User: The target is an LTXXQ motif family protein from Marinoscillum, with this sequence: MNALKVTMFAALICLGYQGMAQRGSFDPAERVSQEKQNVLESMEDLTEDQQVVIDQIYENHLEKVQEITASTDGPSPEVREKMMVINKEKNELMKDVLSDEQYAKYEQLIARKGRGPRGK
The binder is a 64-residue minibinder, and this is the starting design: SPGVRTLRAFERLAPGMSPGLVFRVASFLAERMRIKAERERDGSLRRDYRRAEEALRRYAEAAA

Co-folded model of the target and the binder:
């Protein structure tokens, strides 16, 4: 794939997105998918082998998010606690697979979602 | 085949991991392969996942 084809795809995606842009997903599963896409696109130094394992980490995480949201009637302290636990588990697995420098970049990428100002 | 692909990716990453990391990552991937095999209806793919699970469990046990 040469740069011309990548540029043409990016232009078409941008044109289609401008009228339908979502500033943030209220669906937790969609947020997981958006985070995965952002990580894989922003971290250009990931090896193919790392990407294979990262795919499994995110697939596992998505399944757990879907279990939590399917078993409840919406936000609650219990849901929040369960989400914090599985997010910690996901981040520990990512740390296991990434180098220290890669993990630091990963943390910056996921922190942008409005949780960073409070001491992080 | 996705099972073998996962196993080979782990095998290429593992030399850079401590035994504790090998145990955690191999155990995680083995469980993923078990779940995928249980859900898979194609016999060939199911066997692929099962072989990968077995191999990953051996890596985890050796690192324990």
């Amino acid at each position: 794939m040469n740069a011309l084809k990548v540029t043409m795809f990016a232009a078409l995606i941008c044109l289609g997105y401008q009228g339908m842009a979502q500033r943030g997903s209220f669906d937790p599963a969609e947020r997981v998918s958006q985070e995965k896409q952002n990580v894989l696109e922003s971290m250009e130094d990931l090896t193919e082998d790392q990407q294979v394992v990262i795919d499994q980490i995110y697939e596992n995480h998505l399944e757990k998010v879907q279990e939590i949201t399917a078993s409840t009637d919406g936000p609650s302290p219990e849901v929040r606690e369960k989400m914090m636990v599985i997010n910690k588990e996901k981040n520990e697995l990512m740390k296991d697979v990434l180098s220290d420098e890669q993990y630091a970049k990963y943390e910056q990428l996921i922190a942008r979602k409005g949780r960073g100002p409070r001491g992080k | 085949s996705p099972g073998v692909r996962t196993l080979r990716a782990f095998e290429r990453l593992a030399p850079g991991m401590s035994p504790g990391l090998v145990f955690r990552v191999a155990s995680f991937l083995a469980e993923r392969m078990r779940i995928k095999a249980e859900r898979e209806r194609d016999g060939s793919l199911r066997r692929d996942y099962r072989r990968a699970e077995e191999a990953l469990r051996r890596y985890a046990e050796a690192a324990a």
Where on the target does it sit?

Reply: Mainly on two helical stretches of the target. One runs from D49 to E63 and offers V52, V53 and I57 alongside the acidic D49, E59 and E63. The other includes L93, K95, D96 and V97, with L98 in the loop just after. Two binder helices cover this surface. Helix 1 brings R5, A9, R12 and L13 to the target's D49, Q50 and V52. Helix 2 brings L21 and R24 to D96, F28 and L29 to the middle of the site, and R32, K36 and R39 to E59 and E63. All of this, structures and outcomes alike, is computed; nothing here has been measured in a laboratory.

User: Start with F28 in the binder's helix 2. What does F28E do?

Reply: It is expected to hurt badly, so F28 stays in the template. F28 lies against the target's Q56, I57, N60 and L93. With E28, the model no longer places the binder reliably, so no new contacts can be read. A likely reason is that a charged side chain is a poor replacement for an aromatic ring beside I57 and L93.

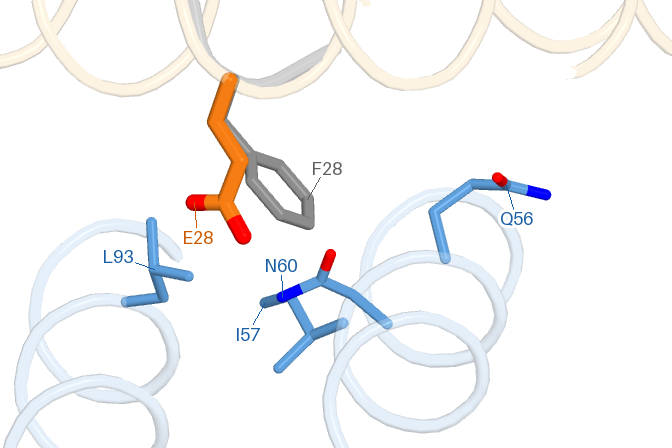
F28E laid onto the earlier design's pose, with the old side chain in gray, the new one in orange and the target's Q56, I57, N60 and L93 in blue. In every panel, a dashed line is a polar contact in that particular model; a bond that most other predictions lack is treated as absent in the text.

User: And F28T, which is smaller but uncharged?

Reply: This too is expected to hurt badly, and the template is unchanged. T28 keeps contact with the target's N60 and L93 but loses Q56 and I57, and the binder shifts in the model. Threonine is probably too small to cover what the phenylalanine ring covers.

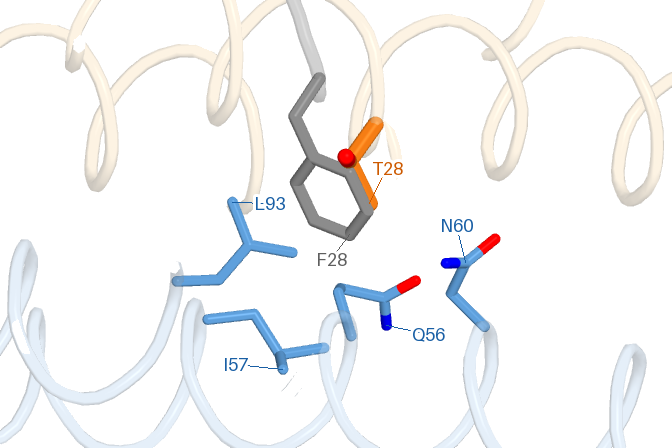
F28T beside the target's Q56, I57, N60 and L93.

User: Now helix 1. R12 faces the target's D49; what about R12Y?

Reply: R12Y is expected to hurt, though less severely than the changes at F28. R12 pairs its positive charge with D49. Y12 cannot, and in a shifted pose it rests on the target's K64, I86 and E89 instead. Losing the charge pairing is a plausible cause. The template keeps R12.

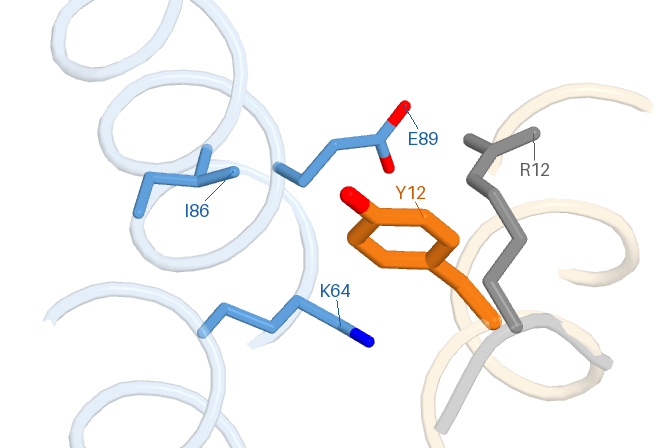
R12Y, with the old binder laid onto the new pose and the target's K64, I86 and E89 drawn.

User: Back to helix 2, where R32 sits near the target's acidic pair. What happens with R32L?

Reply: It is expected to help a great deal, so L32 joins the template. That is surprising from the contacts alone: R32 forms salt bridges with the target's E59 and E63 and a hydrogen bond to N60, while L32 only touches Q56 and N60, in a slightly moved pose. Perhaps holding a charged side chain here costs more than its pairings return, but the contacts do not prove it.

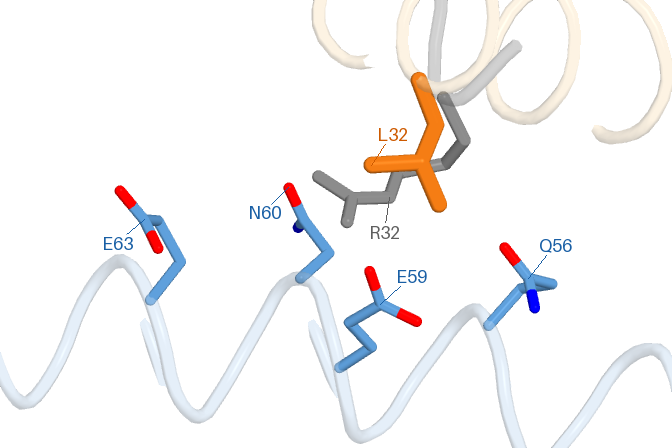
R32L beside the target's Q56, E59, N60 and E63.

User: On that new template, try A9L in helix 1.

Reply: A9L is expected to hurt badly, and A9 stays. The alanine nestles against the target's D49 and V52. L9 ends up against N60 and L93 in a different pose altogether, so the binder has not simply gained a larger contact in the same place. The likely reason is size: the original arrangement may have no room for leucine.

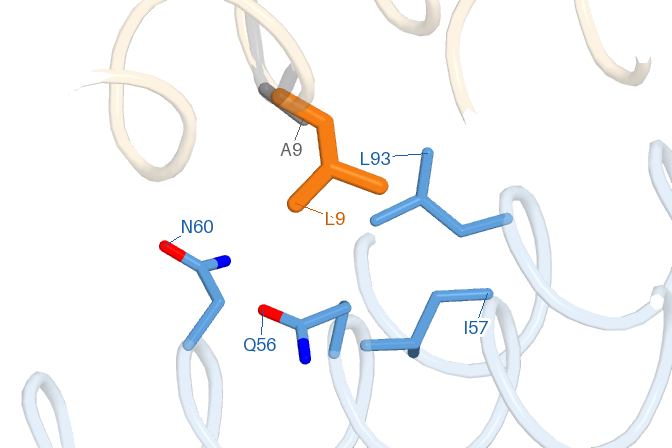
A9L, with the old binder laid onto the new pose and the target's Q56, I57, N60 and L93 drawn.

User: R24 is in helix 2, facing the target's D96. What of R24E?

Reply: It is expected to hurt, so R24 remains. R24 forms a salt bridge with D96, whereas E24 places a second negative charge near that aspartate. Repulsion in place of attraction is the natural inference.

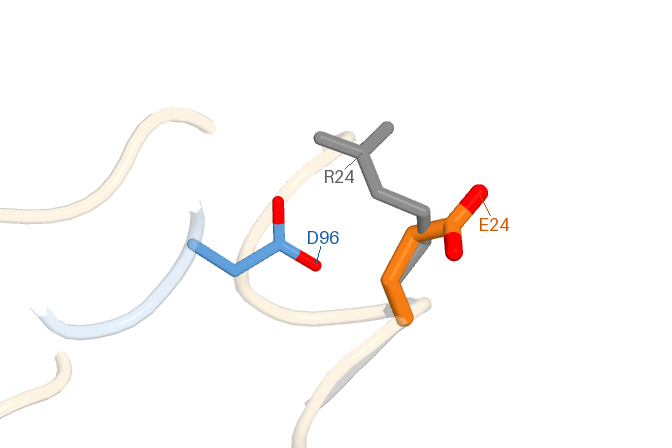
R24E beside the target's D96.

User: What if the charge is removed instead, with R24I?

Reply: The mutation is expected to hurt badly, and the template stands. I24 has only marginal contact with the target's L93 and D96, and the salt bridge is gone. Isoleucine offers D96 no polar partner, which may be the problem.

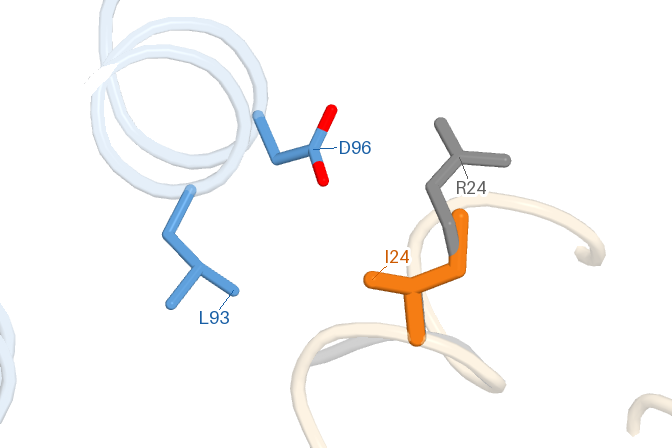
R24I beside the target's L93 and D96.

User: And R24P?

Reply: Again, badly hurt is the expectation, and R24 is kept. P24 grazes the target's L93 and D96 without replacing the salt bridge. Proline also tends to disrupt a helix, so the loss may come from the binder's own shape as well as from the missing partner for D96.

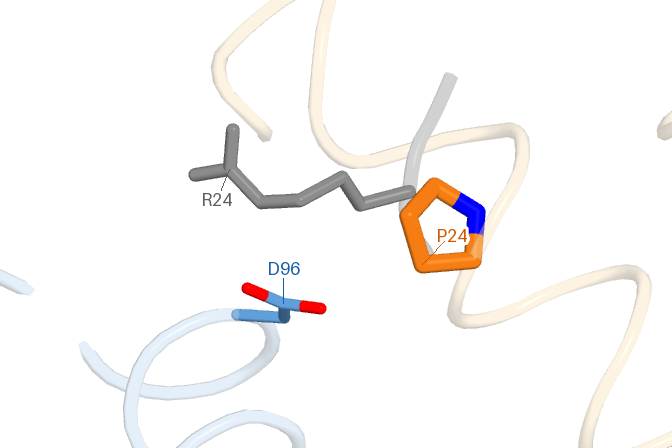
R24P beside the target's D96.

User: L21, near the start of helix 2, also touches the target's D96. How does L21R fare?

Reply: L21R is expected to help, and R21 enters the template beside L32. L21 merely rests on D96. R21 keeps that contact and adds side-chain hydrogen bonds to the backbone of the target's D96 and L98. Those bonds may contribute, but this one comparison cannot show that they cause the gain.

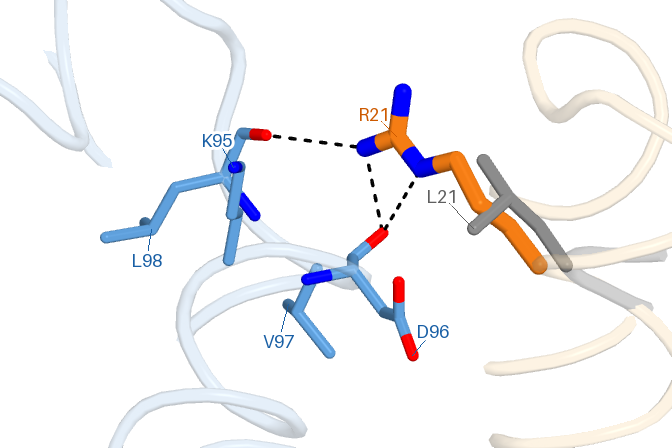
L21R beside the target's K95, D96, V97 and L98.

User: With both changes in place, what about K36R, farther along helix 2?

Reply: Little change is expected, so K36 stays. K36 forms a salt bridge with the target's E59; R36 keeps it and adds one with E63. Elsewhere, R21 gives up its hydrogen bond to the backbone of D96 and pairs with D100. Both side chains are positive, which may be why the swap matters so little.

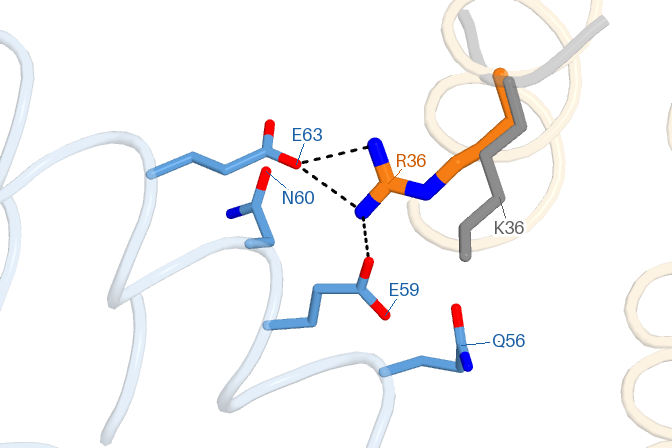
K36R beside the target's Q56, E59, N60 and E63.

User: L13 in helix 1 lies against the target's D49, Q50 and V53. Try L13M.

Reply: L13M is expected neither to help nor to hurt noticeably, and the template keeps leucine. M13 holds all three contacts and also reaches V97. The two side chains are similar in size and both are nonpolar, so a near tie is reasonable.

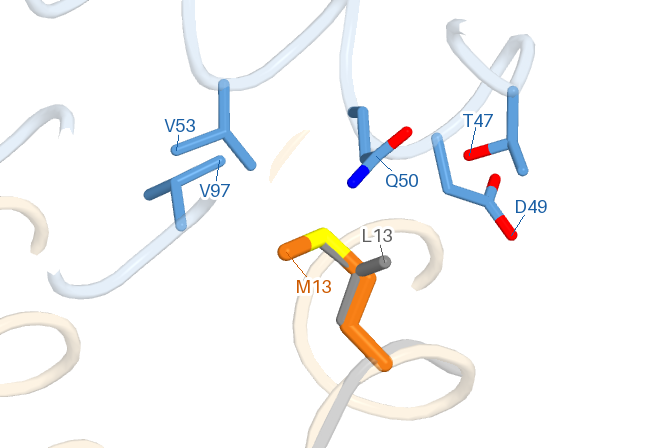
L13M beside the target's T47, D49, Q50, V53 and V97.

User: Return to position 21. What does R21V do to the template?

Reply: Almost nothing, by expectation, so R21 stays. V21 still touches the target's D96 but has lost the hydrogen bonds to the backbone of D96 and L98. That weakens the idea that those bonds explain the gain from L21R, and the contacts offer no better explanation.

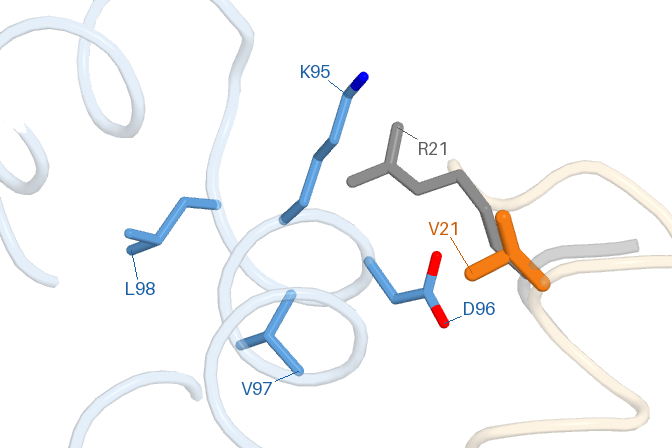
R21V beside the target's K95, D96, V97 and L98.

User: R24 again, this time R24S?

Reply: No clear change is expected, and arginine is retained. S24 swaps the salt bridge for a hydrogen bond to the target's D96. A small polar partner may therefore be enough here, although this mutation is judged with R21 present, unlike the earlier ones at this position.

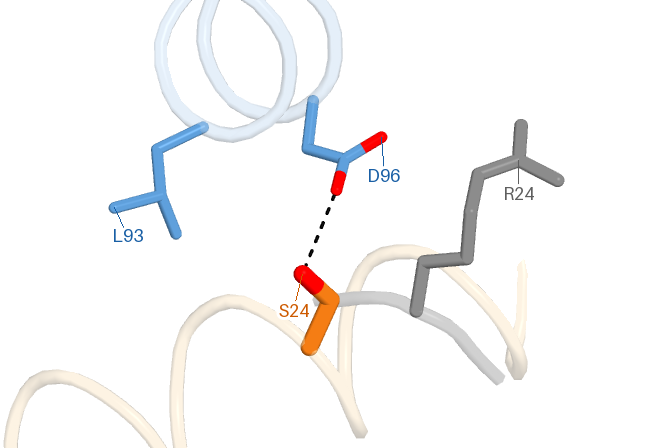
R24S beside the target's L93 and D96.

User: R39 is the binder residue farthest along helix 2 that reaches the target. What about R39Y?

Reply: R39Y is expected to leave binding about where it was, so the template does not move. R39 pairs with the target's E63, while Y39 has no lasting contact with the target. This salt bridge seems to add little, perhaps because it lies at the end of the contact area.

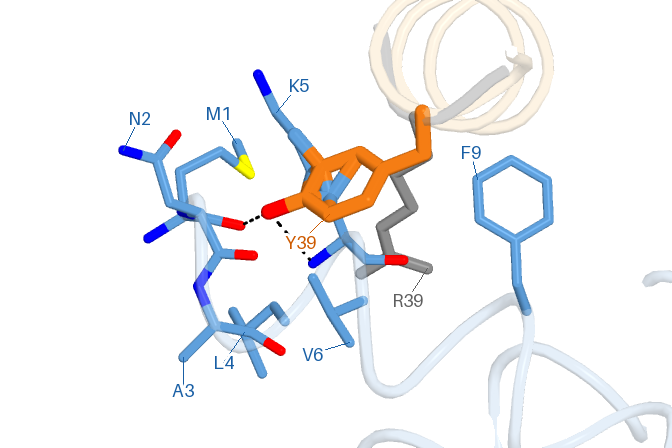
R39Y, with the old binder laid onto the new pose and the target's M1, N2, A3, L4, K5, V6 and F9 drawn.

User: Position 32 now holds leucine. What if it shrinks, as in L32A?

Reply: The expected effect is negligible, and L32 stays. L32 rests on the target's Q56, and A32 scarcely reaches it. So the leucine's bulk does not appear essential; this fits the idea that losing the arginine's charge matters more than gaining a large nonpolar side chain.

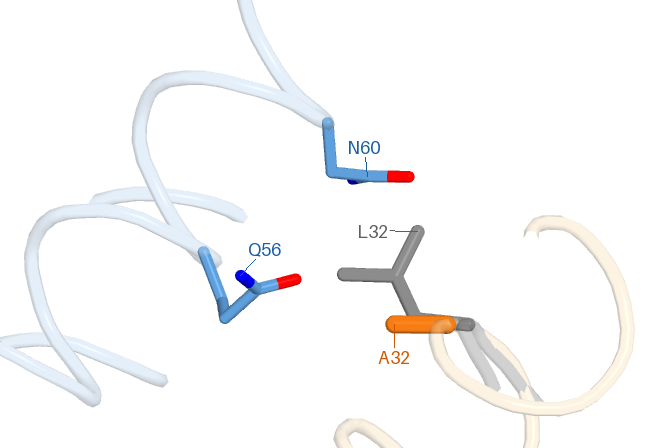
L32A beside the target's Q56 and N60.

User: And R21M, a longer nonpolar choice at position 21?

Reply: It is expected to perform about as well as the template, which is left alone. M21 keeps contact with the target's D96 but makes neither backbone hydrogen bond. As with valine, their loss carries no visible cost.

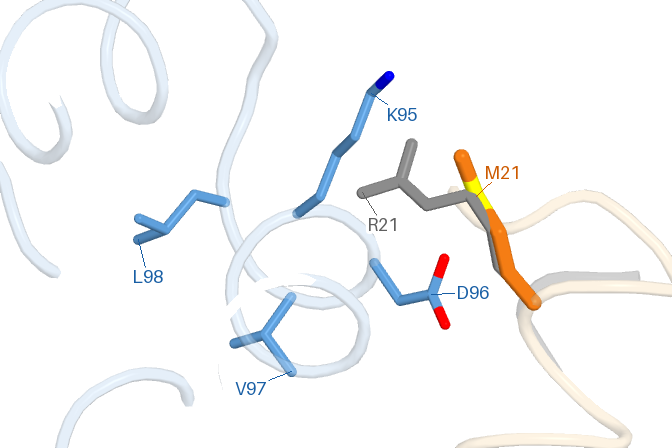
R21M beside the target's K95, D96, V97 and L98.

User: What about a larger aromatic ring at position 39, R39W?

Reply: R39W is expected to make no real difference, and R39 remains. W39 finds no steady place on the target, and the salt bridge with E63 is lost. Meanwhile R21 trades its D96 backbone hydrogen bond for a salt bridge with D100. Position 39 again looks undemanding.

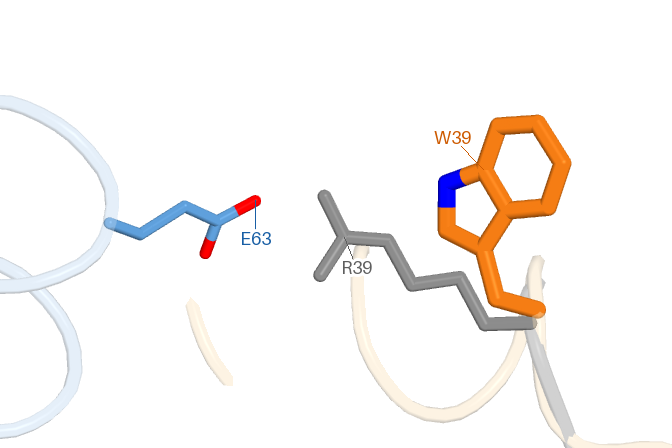
R39W beside the target's E63.

User: Reverse the charge at position 36, then: K36E?

Reply: Even this is expected to be roughly neutral, with K36 kept. The salt bridge with the target's E59 disappears, and E36 sits near E63, a like charge. One would expect a penalty from that. L32 does gain contact with N60, and R21 pairs with D100, but whether these offset the loss is unclear.

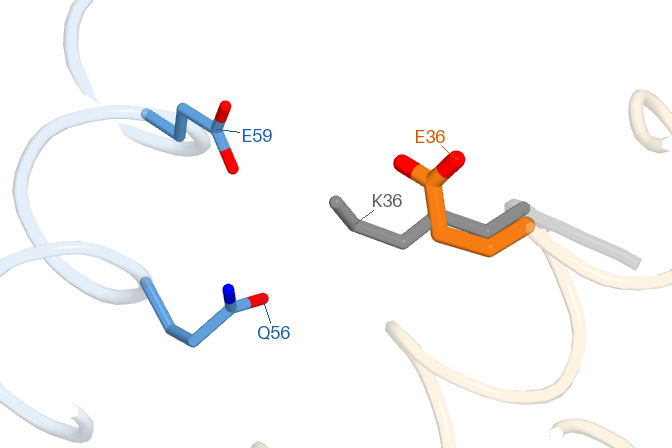
K36E beside the target's Q56 and E59.

User: Last, R5 near the start of helix 1. What does R5E do?

Reply: It is expected to change nothing of note, so R5 stays. Both R5 and E5 only brush the target's V52. With so slight a contact, the side chain's charge probably has little to act on.

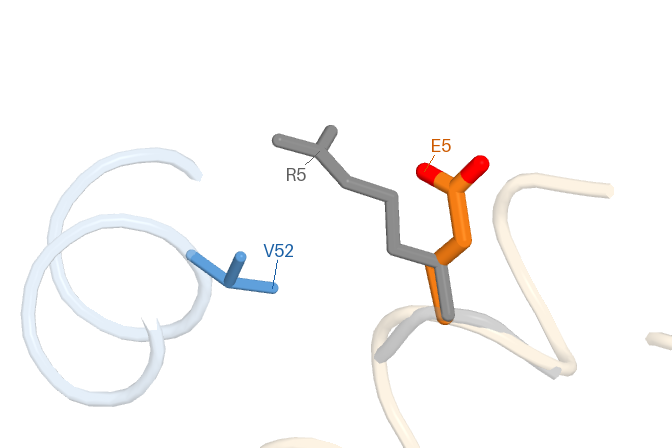
R5E beside the target's V52.

User: So which design is the overall best?

Reply: The template carrying R32L/L21R, which is predicted to bind far better than the starting design. Its full sequence is: SPGVRTLRAFERLAPGMSPGRVFRVASFLAELMRIKAERERDGSLRRDYRRAEEALRRYAEAAA

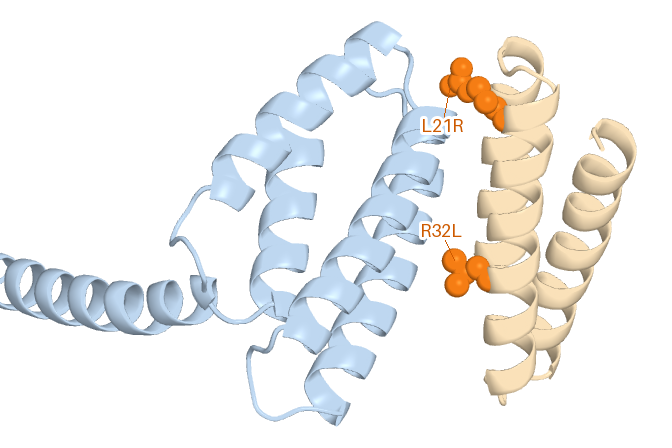
The whole final complex, with the target in pale blue, the binder in pale orange and the side chains that differ from the start as orange spheres.

User: What does this target want from a binder?

Reply: The predictions favor a large aromatic side chain at position 28, set against the target's Q56, I57, N60 and L93; a charged or small replacement there is expected to cost a lot. At position 9 they favor something as small as alanine, since leucine changes the whole pose. Position 12 favors arginine facing D49, though tyrosine is the only alternative tried.

Opposite D96, position 24 favors a polar partner, either arginine or serine. Glutamate, isoleucine and proline are best avoided, with the caution that only serine is judged alongside R21. Position 32 favors an uncharged side chain: leucine and alanine are expected to do about equally well, and both lack the arginine's charge. At position 21, arginine is favored over the original leucine, yet valine and methionine match it, so the hydrogen bonds should not be taken as the reason.

Positions 5, 13, 36 and 39 tolerate the changes tried, so salt bridges to E59 and E63 look less valuable than they first appear. The binder's V25 and L29 also touch the target, but no mutation tests them. The broad lesson is to fill the middle of the site well, give D49 and D96 suitable partners, and not assume that every extra charge pairing helps. Whether any of these designs truly binds remains unknown.